# A nanobody against a Micrococcales single-stranded DNA-binding protein

An arginine on one strand of the target, a single-stranded DNA-binding protein from Micrococcales, meets two loops of the starting nanobody. Nearby lie tyrosines, valines and other charged side chains. Every structure and binding effect here is inferred by computation, not observed.

Target sequence: MSIPTQTCVSGFIVSMGALEQTAKGVHYVRARVGAVAPAGGQIDPGQPVSKVYFDLYVYGDAAERVSRRFRKGDVFLASGRVGHVPATGTVFVAERIGHDAKRTTYRVVRTHQRRQRALHRREVDEQATPSAPGSATASIPAHAGAI

Starting nanobody: QVQLQESGGGLVAAGGSLRLSCAASGNISSNDVMGWYRQAPGKERELVASILSPDRTEYADSVKGRFTISRDNAKNTVYLAMASLKPEDTAVYYCAAISYEYDPDTGDFYVAEKYWGQGTQVTVSS

Predicted complex (target, then binder):
Amino acid sequence: MSIPTQTCVSGFIVSMGALEQTAKGVHYVRARVGAVAPAGGQIDPGQPVSKVYFDLYVYGDAAERVSRRFRKGDVFLASGRVGHVPATGTVFVAERIGHDAKRTTYRVVRTHQRRQRALHRREVDEQATPSAPGSATASIPAHAGAI
Amino acid sequence: QVQLQESGGGLVAAGGSLRLSCAASGNISSNDVMGWYRQAPGKERELVASILSPDRTEYADSVKGRFTISRDNAKNTVYLAMASLKPEDTAVYYCAAISYEYDPDTGDFYVAEKYWGQGTQVTVSS
């Protein structure tokens, strides 16, 4: 059994381009990004650290969200393909992109879980479902009907 | 619809300088590759220089170190600064704008749109 793997790059946003459309009306965004490449595969104290800069593209329905959610300085991970734009050079086409959770503080909004847990968890108290540890707070008792 | 208008051509002595401008009207994206091509009499049109961004440029070997391409996205204009001109630089110079699009099935970028200007004559006298 082999684990499916994907080509991945990681780095930081230098600048976000404007949201654009192709001739066929597909949304896309181009960002300038940088990646740190340690000499010899490991970062040692005092060893030179090199940076590689390249363009990163996101196409399709996600392009609008990416153009709003990523800013200069954000640290990201992306999976996709290395591509080549004739006359300009090598680029990366991201099929997936996200903030690097190890280096970025953020929260995931779980709308069904937050809304449903607040109201339906409290209203079905005789069949109470154990809460996730973080949801055991008083965020829903203010919604009296929950408990 | 994109229209490209070149200007700045003319007659110049060998060793001289010229600056070509190309103003774009219509829907030019900052993601389009813009460039200059030239065609001497009896020869095929050839790439002179192209630009996507200040750090993404390409030059023909015959013009490296003498020509500089630049782009002002706010004005939708691309420029070619030509220095140390030689008689062999004599040609009609054409501005071009090229849109590349990604094909997820092949993994390749392809030319989606290509636009040309009308050309401007550059003549370098010996």

Numbering is sequential along each chain, not by antibody convention. Each step changes the parent sequence, meaning the best design so far. Substitutions are always in the binder.

## The central strands and adjoining loop

### Step 1

Problem: Is the S30→T/V33→S variant predicted to bind more or less avidly than the parent sequence?

Solution: Far less avidly, so it is dropped. In CDR1, S30 makes a backbone hydrogen bond with target R30, and V33 rests on target T88. The variant has no reliable placement. Serine may offer too little nonpolar surface, though threonine's added bulk could also matter.

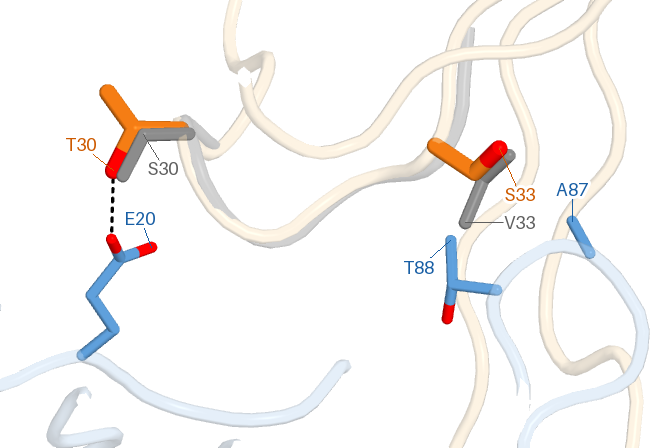
S30→T/V33→S near target E20, A87 and T88, with old side chains gray, new ones orange and target residues blue. Here and below, any dashes link polar atoms that lie close in one sampled model; only those that persist from model to model count as bonds in the text.

### Step 2

Problem: Does E58→K/Y102→W weaken predicted binding?

Solution: No, it strengthens it, and both substitutions are carried forward. In CDR3, W102 keeps tyrosine's contacts with target Y59 and V93, and lies against target R81 instead of hydrogen bonding to it. A broad ring plausibly suits arginine's flat end. CDR2 position 58 touches target A87 with either charge, and its share of the gain is unknown.

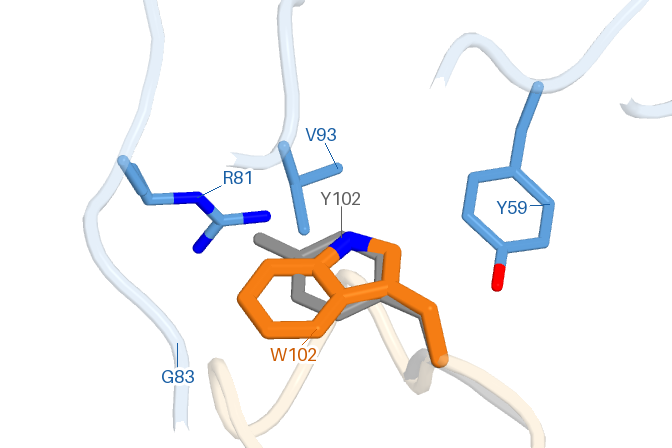
Y102→W with target Y59, R81, G83 and V93.

### Step 3

Problem: Is R56→K/F109→Y expected to make a stronger binder?

Solution: No, a much weaker one, and the parent sequence stays. R56 in CDR2 presses against the similarly charged target R32, while F109 in CDR3 sits among target Y57, V85, V91 and V93. The variant cannot be placed with confidence. Lysine keeps the positive charge, and tyrosine's hydroxyl may fit poorly in this largely nonpolar patch.

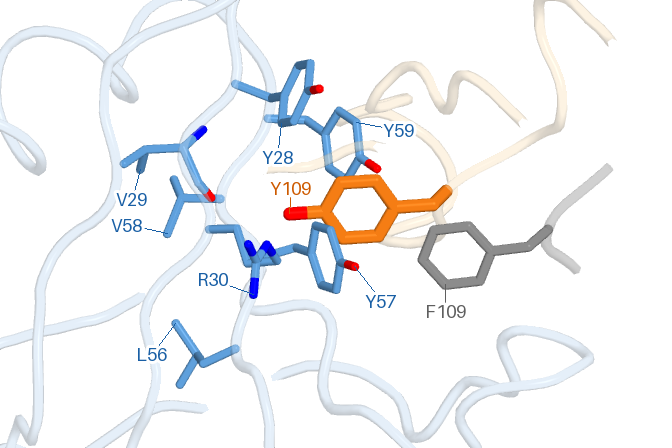
F109→Y laid onto the parent's pose, with target Y28, R30, Y57 and Y59.

### Step 4

Problem: Suppose we swap in V33→I/W102→L. Is that a predicted upgrade?

Solution: No, a steep downgrade, and it is discarded. No dependable pose emerges. Isoleucine enlarges the side chain facing target T88, while leucine removes the ring covering target Y59, R81 and V93. Either could be responsible.

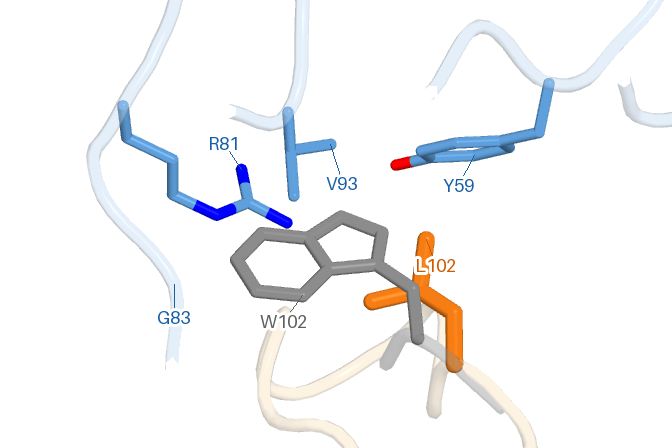
W102→L with target Y59, R81, G83 and V93.

### Step 5

Problem: Does K58→D/W102→L give the target a stronger partner in the model?

Solution: No, a far weaker one, also discarded. Aspartate replaces the lysine touching target A87, and the pose is again uncertain. Both variants with L102 fare badly, suggesting that the surface around target R81 prefers an aromatic ring, although neither tests leucine alone.

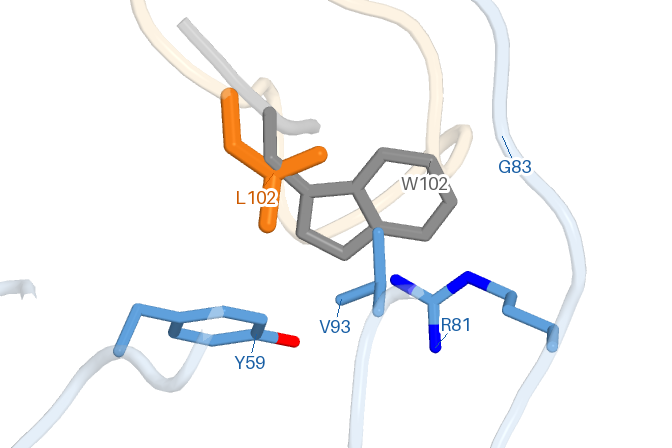
W102→L beside target Y59, R81, G83 and V93.

## The flanks of the site

### Step 6

Problem: Should we expect P104→Y/Y110→L to bind more or less avidly?

Solution: Less avidly, so the parent sequence stands. In CDR3, Y104 preserves proline's backbone hydrogen bond with target R81. Y110 only grazes target K24, and L110 makes no lasting contact. These small differences do not explain the decline.

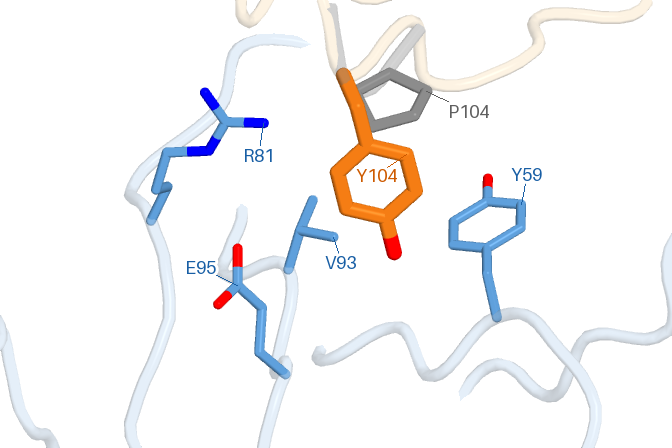
P104→Y with target Y59, R81, V93 and E95.

### Step 7

Problem: Does S29→F/S30→D weaken modelled binding?

Solution: No, binding looks about the same, and the pair is not kept. In CDR1, F29 leans on target E20, where serine made a hydrogen bond. D30 keeps the backbone bond with target R30 and adds one with target E20. Binder N31 and S53 gain contacts, but binder D55 loses its salt bridge to target R32. The changes may cancel.

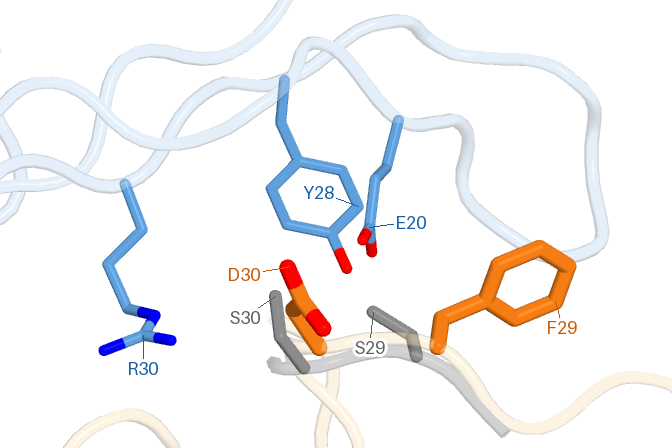
S29→F/S30→D with target E20, Y28 and R30.

## Around CDR2

### Step 8

Problem: Is the R56→N/E113→Y variant a stronger predicted binder?

Solution: Yes, stronger, and it becomes the parent sequence. Neutral N56 removes the positive charge beside target R32 and hydrogen bonds to target D55. The binder's own D55 gains packing and a backbone hydrogen bond with target R32. In CDR3, Y113 reaches target A23, whereas glutamate had no stable contact. Reduced repulsion and new packing could both contribute.

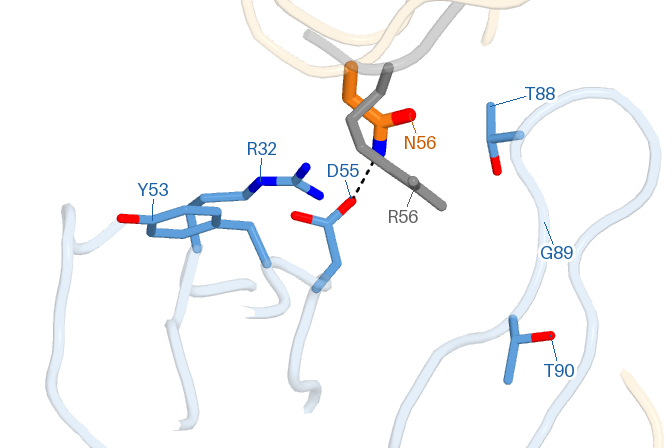
R56→N with target R32, D55 and T88.

### Step 9

Problem: Suppose we introduce S50→D/Y110→R. Would the model call that an upgrade?

Solution: No, a large downgrade, so neither is retained. D50 still touches target A87 but loses serine's hydrogen bond to its backbone. R110 puts a positive charge near target K24, which tyrosine merely brushed. Binder V33 also shifts from target T88 to A87. The lost bond and the repulsion are both plausible costs.

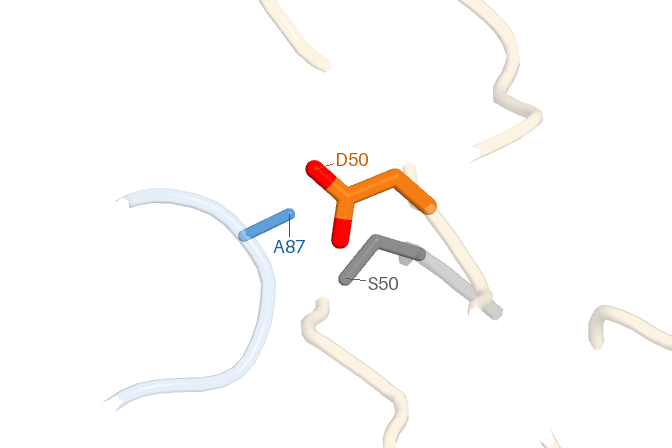
S50→D with target A87.

## CDR3 and the charged strand residues

### Step 10

Problem: Does E101→T/P104→W give the target a stronger partner, as computed?

Solution: No, a roughly equivalent one, and the parent sequence is unchanged. W104 keeps the backbone bond with target R81 and spreads over target R81, V93, A94 and E95. T101 still touches target T22 but gives up glutamate's packing and hydrogen bond at target A23. That loss may offset the added surface.

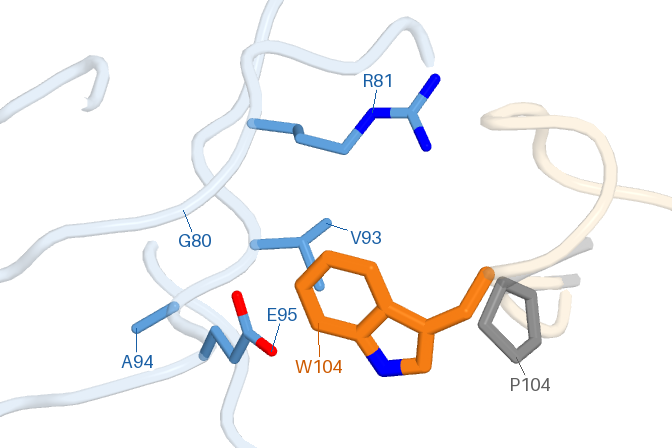
P104→W with target R81, V93, A94 and E95.

### Step 11

Problem: Is Y100→R/Y110→H predicted to bind more or less avidly?

Solution: Far less avidly, and it is set aside. Y100 lies on target V85 and P86 and hydrogen bonds to the latter's backbone. The variant has no trustworthy pose. Charged arginine probably suits that nonpolar spot poorly, but replacing Y110, near target K24, may matter too.

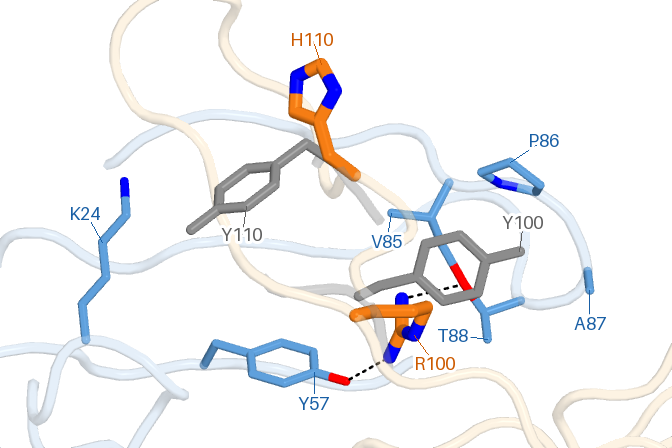
Y100→R/Y110→H with target K24, V85, P86 and A87.

### Step 12

Problem: Does S53→D/D108→R weaken predicted binding?

Solution: No, it strengthens it, and both substitutions join the parent sequence. CDR2's S53 hardly reaches target R30, whereas D53 forms a salt bridge with it. This may outweigh the nearby negative charge of target D55 and the loss of hydrogen bonds from binder N31 to target E20 and binder D55 to target R32. CDR3 position 108 has no consistent contact before or after, though an indirect effect is possible.

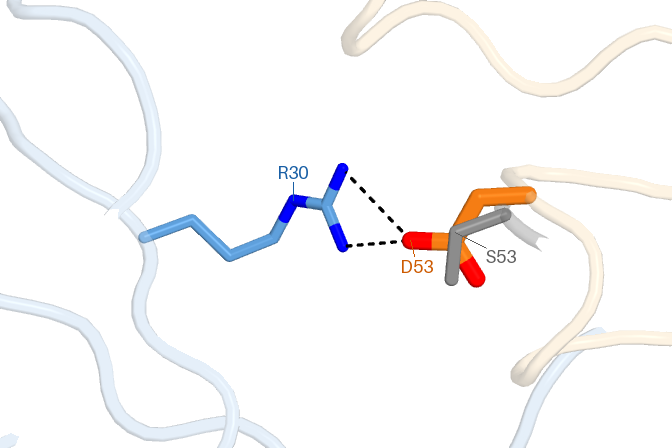
S53→D with target R30.

### Step 13

Problem: Is P104→K/G107→H expected to make a stronger binder?

Solution: No, an essentially equivalent one, which is not adopted. K104 loses proline's backbone bond with target R81. H107 hydrogen bonds to and packs against that arginine, which glycine only skimmed. One contact apparently stands in for the other.

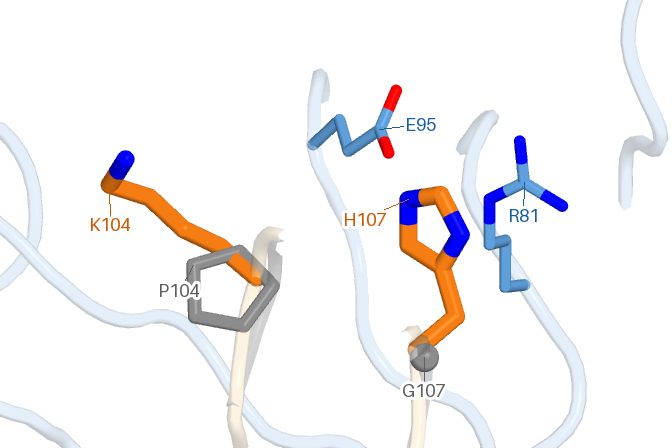
P104→K/G107→H with target R81 and E95.

### Step 14

Problem: Suppose we try D53→E/F109→W. Is that an upgrade for modelled binding?

Solution: No, a major downgrade, so the parent sequence remains. E53 keeps the salt bridge to target R30. W109 keeps most of phenylalanine's contacts but trades target G83 for Y59, and binder P104 loses its bond with target R81. The larger ring may displace CDR3, although the longer acid cannot be ruled out.

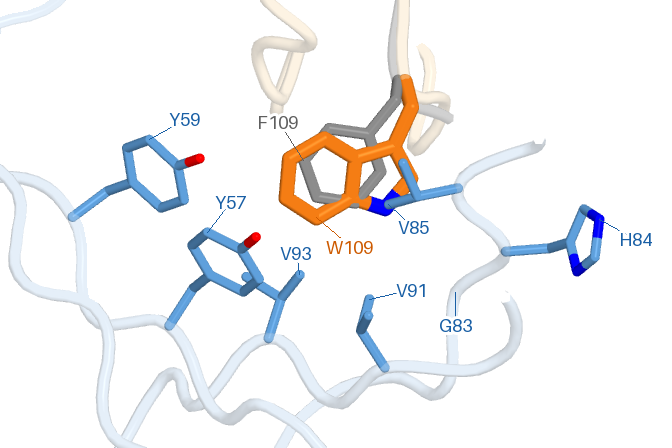
F109→W with target Y57, Y59, G83, V85, V91 and V93.

### Step 15

Problem: Does L52→F/F109→I give the target a stronger predicted partner?

Solution: No, a much weaker one, and it is dropped. The variant's placement is unreliable. F52 adds bulk where CDR2's leucine meets target R30, and I109 removes the flat ring beside target Y57 and the valines. Tyrosine, tryptophan and isoleucine at 109 all accompany large losses, suggesting a close fit for phenylalanine, though each comes with another substitution.

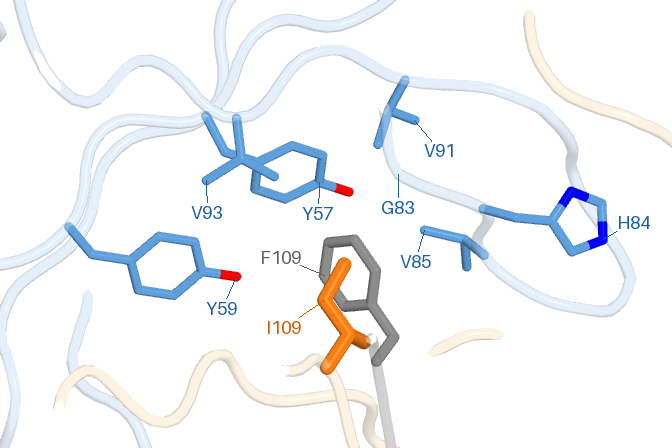
F109→I laid onto the parent's pose, with target Y57, G83, V85, V91 and V93.

## What the target wants

The best design combines S53→D/R56→N/E58→K/Y102→W/D108→R/E113→Y. It has a confidently modelled interface and is predicted to bind far better than the start.

Final nanobody: QVQLQESGGGLVAAGGSLRLSCAASGNISSNDVMGWYRQAPGKERELVASILDPDNTKYADSVKGRFTISRDNAKNTVYLAMASLKPEDTAVYYCAAISYEWDPDTGRFYVAYKYWGQGTQVTVSS

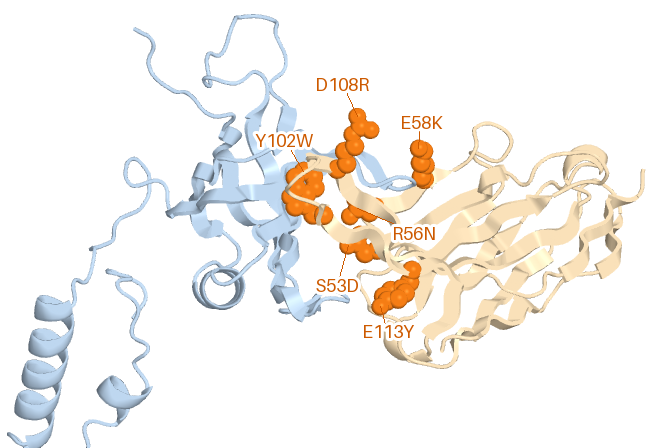
The final complex, with the target pale blue, the binder pale orange and side chains that differ from the start as orange spheres.

Since all substitutions come in pairs, individual preferences remain inferences. The predictions favor aromatic rings in CDR3: Y100 on target V85 and P86, W102 across target Y59, R81 and V93, and F109 against target Y57 and the valines.

In CDR2, they favor a short acid at 53 facing target R30, a neutral polar residue at 56 near target R32 and D55, and serine at 50 bonding to the backbone of target A87. Binder V33 and L52 supply modest nonpolar packing, while N31 hydrogen bonds to target Y28 and R30. Binder positions 29 and 104 appear more tolerant, though extra contacts at 104 bring no evident gain.

The predictions discourage losing the rings at binder positions 100 and 102, reshaping F109, replacing Y110, putting an acid at 50, and placing positive charge beside target R32 or K24.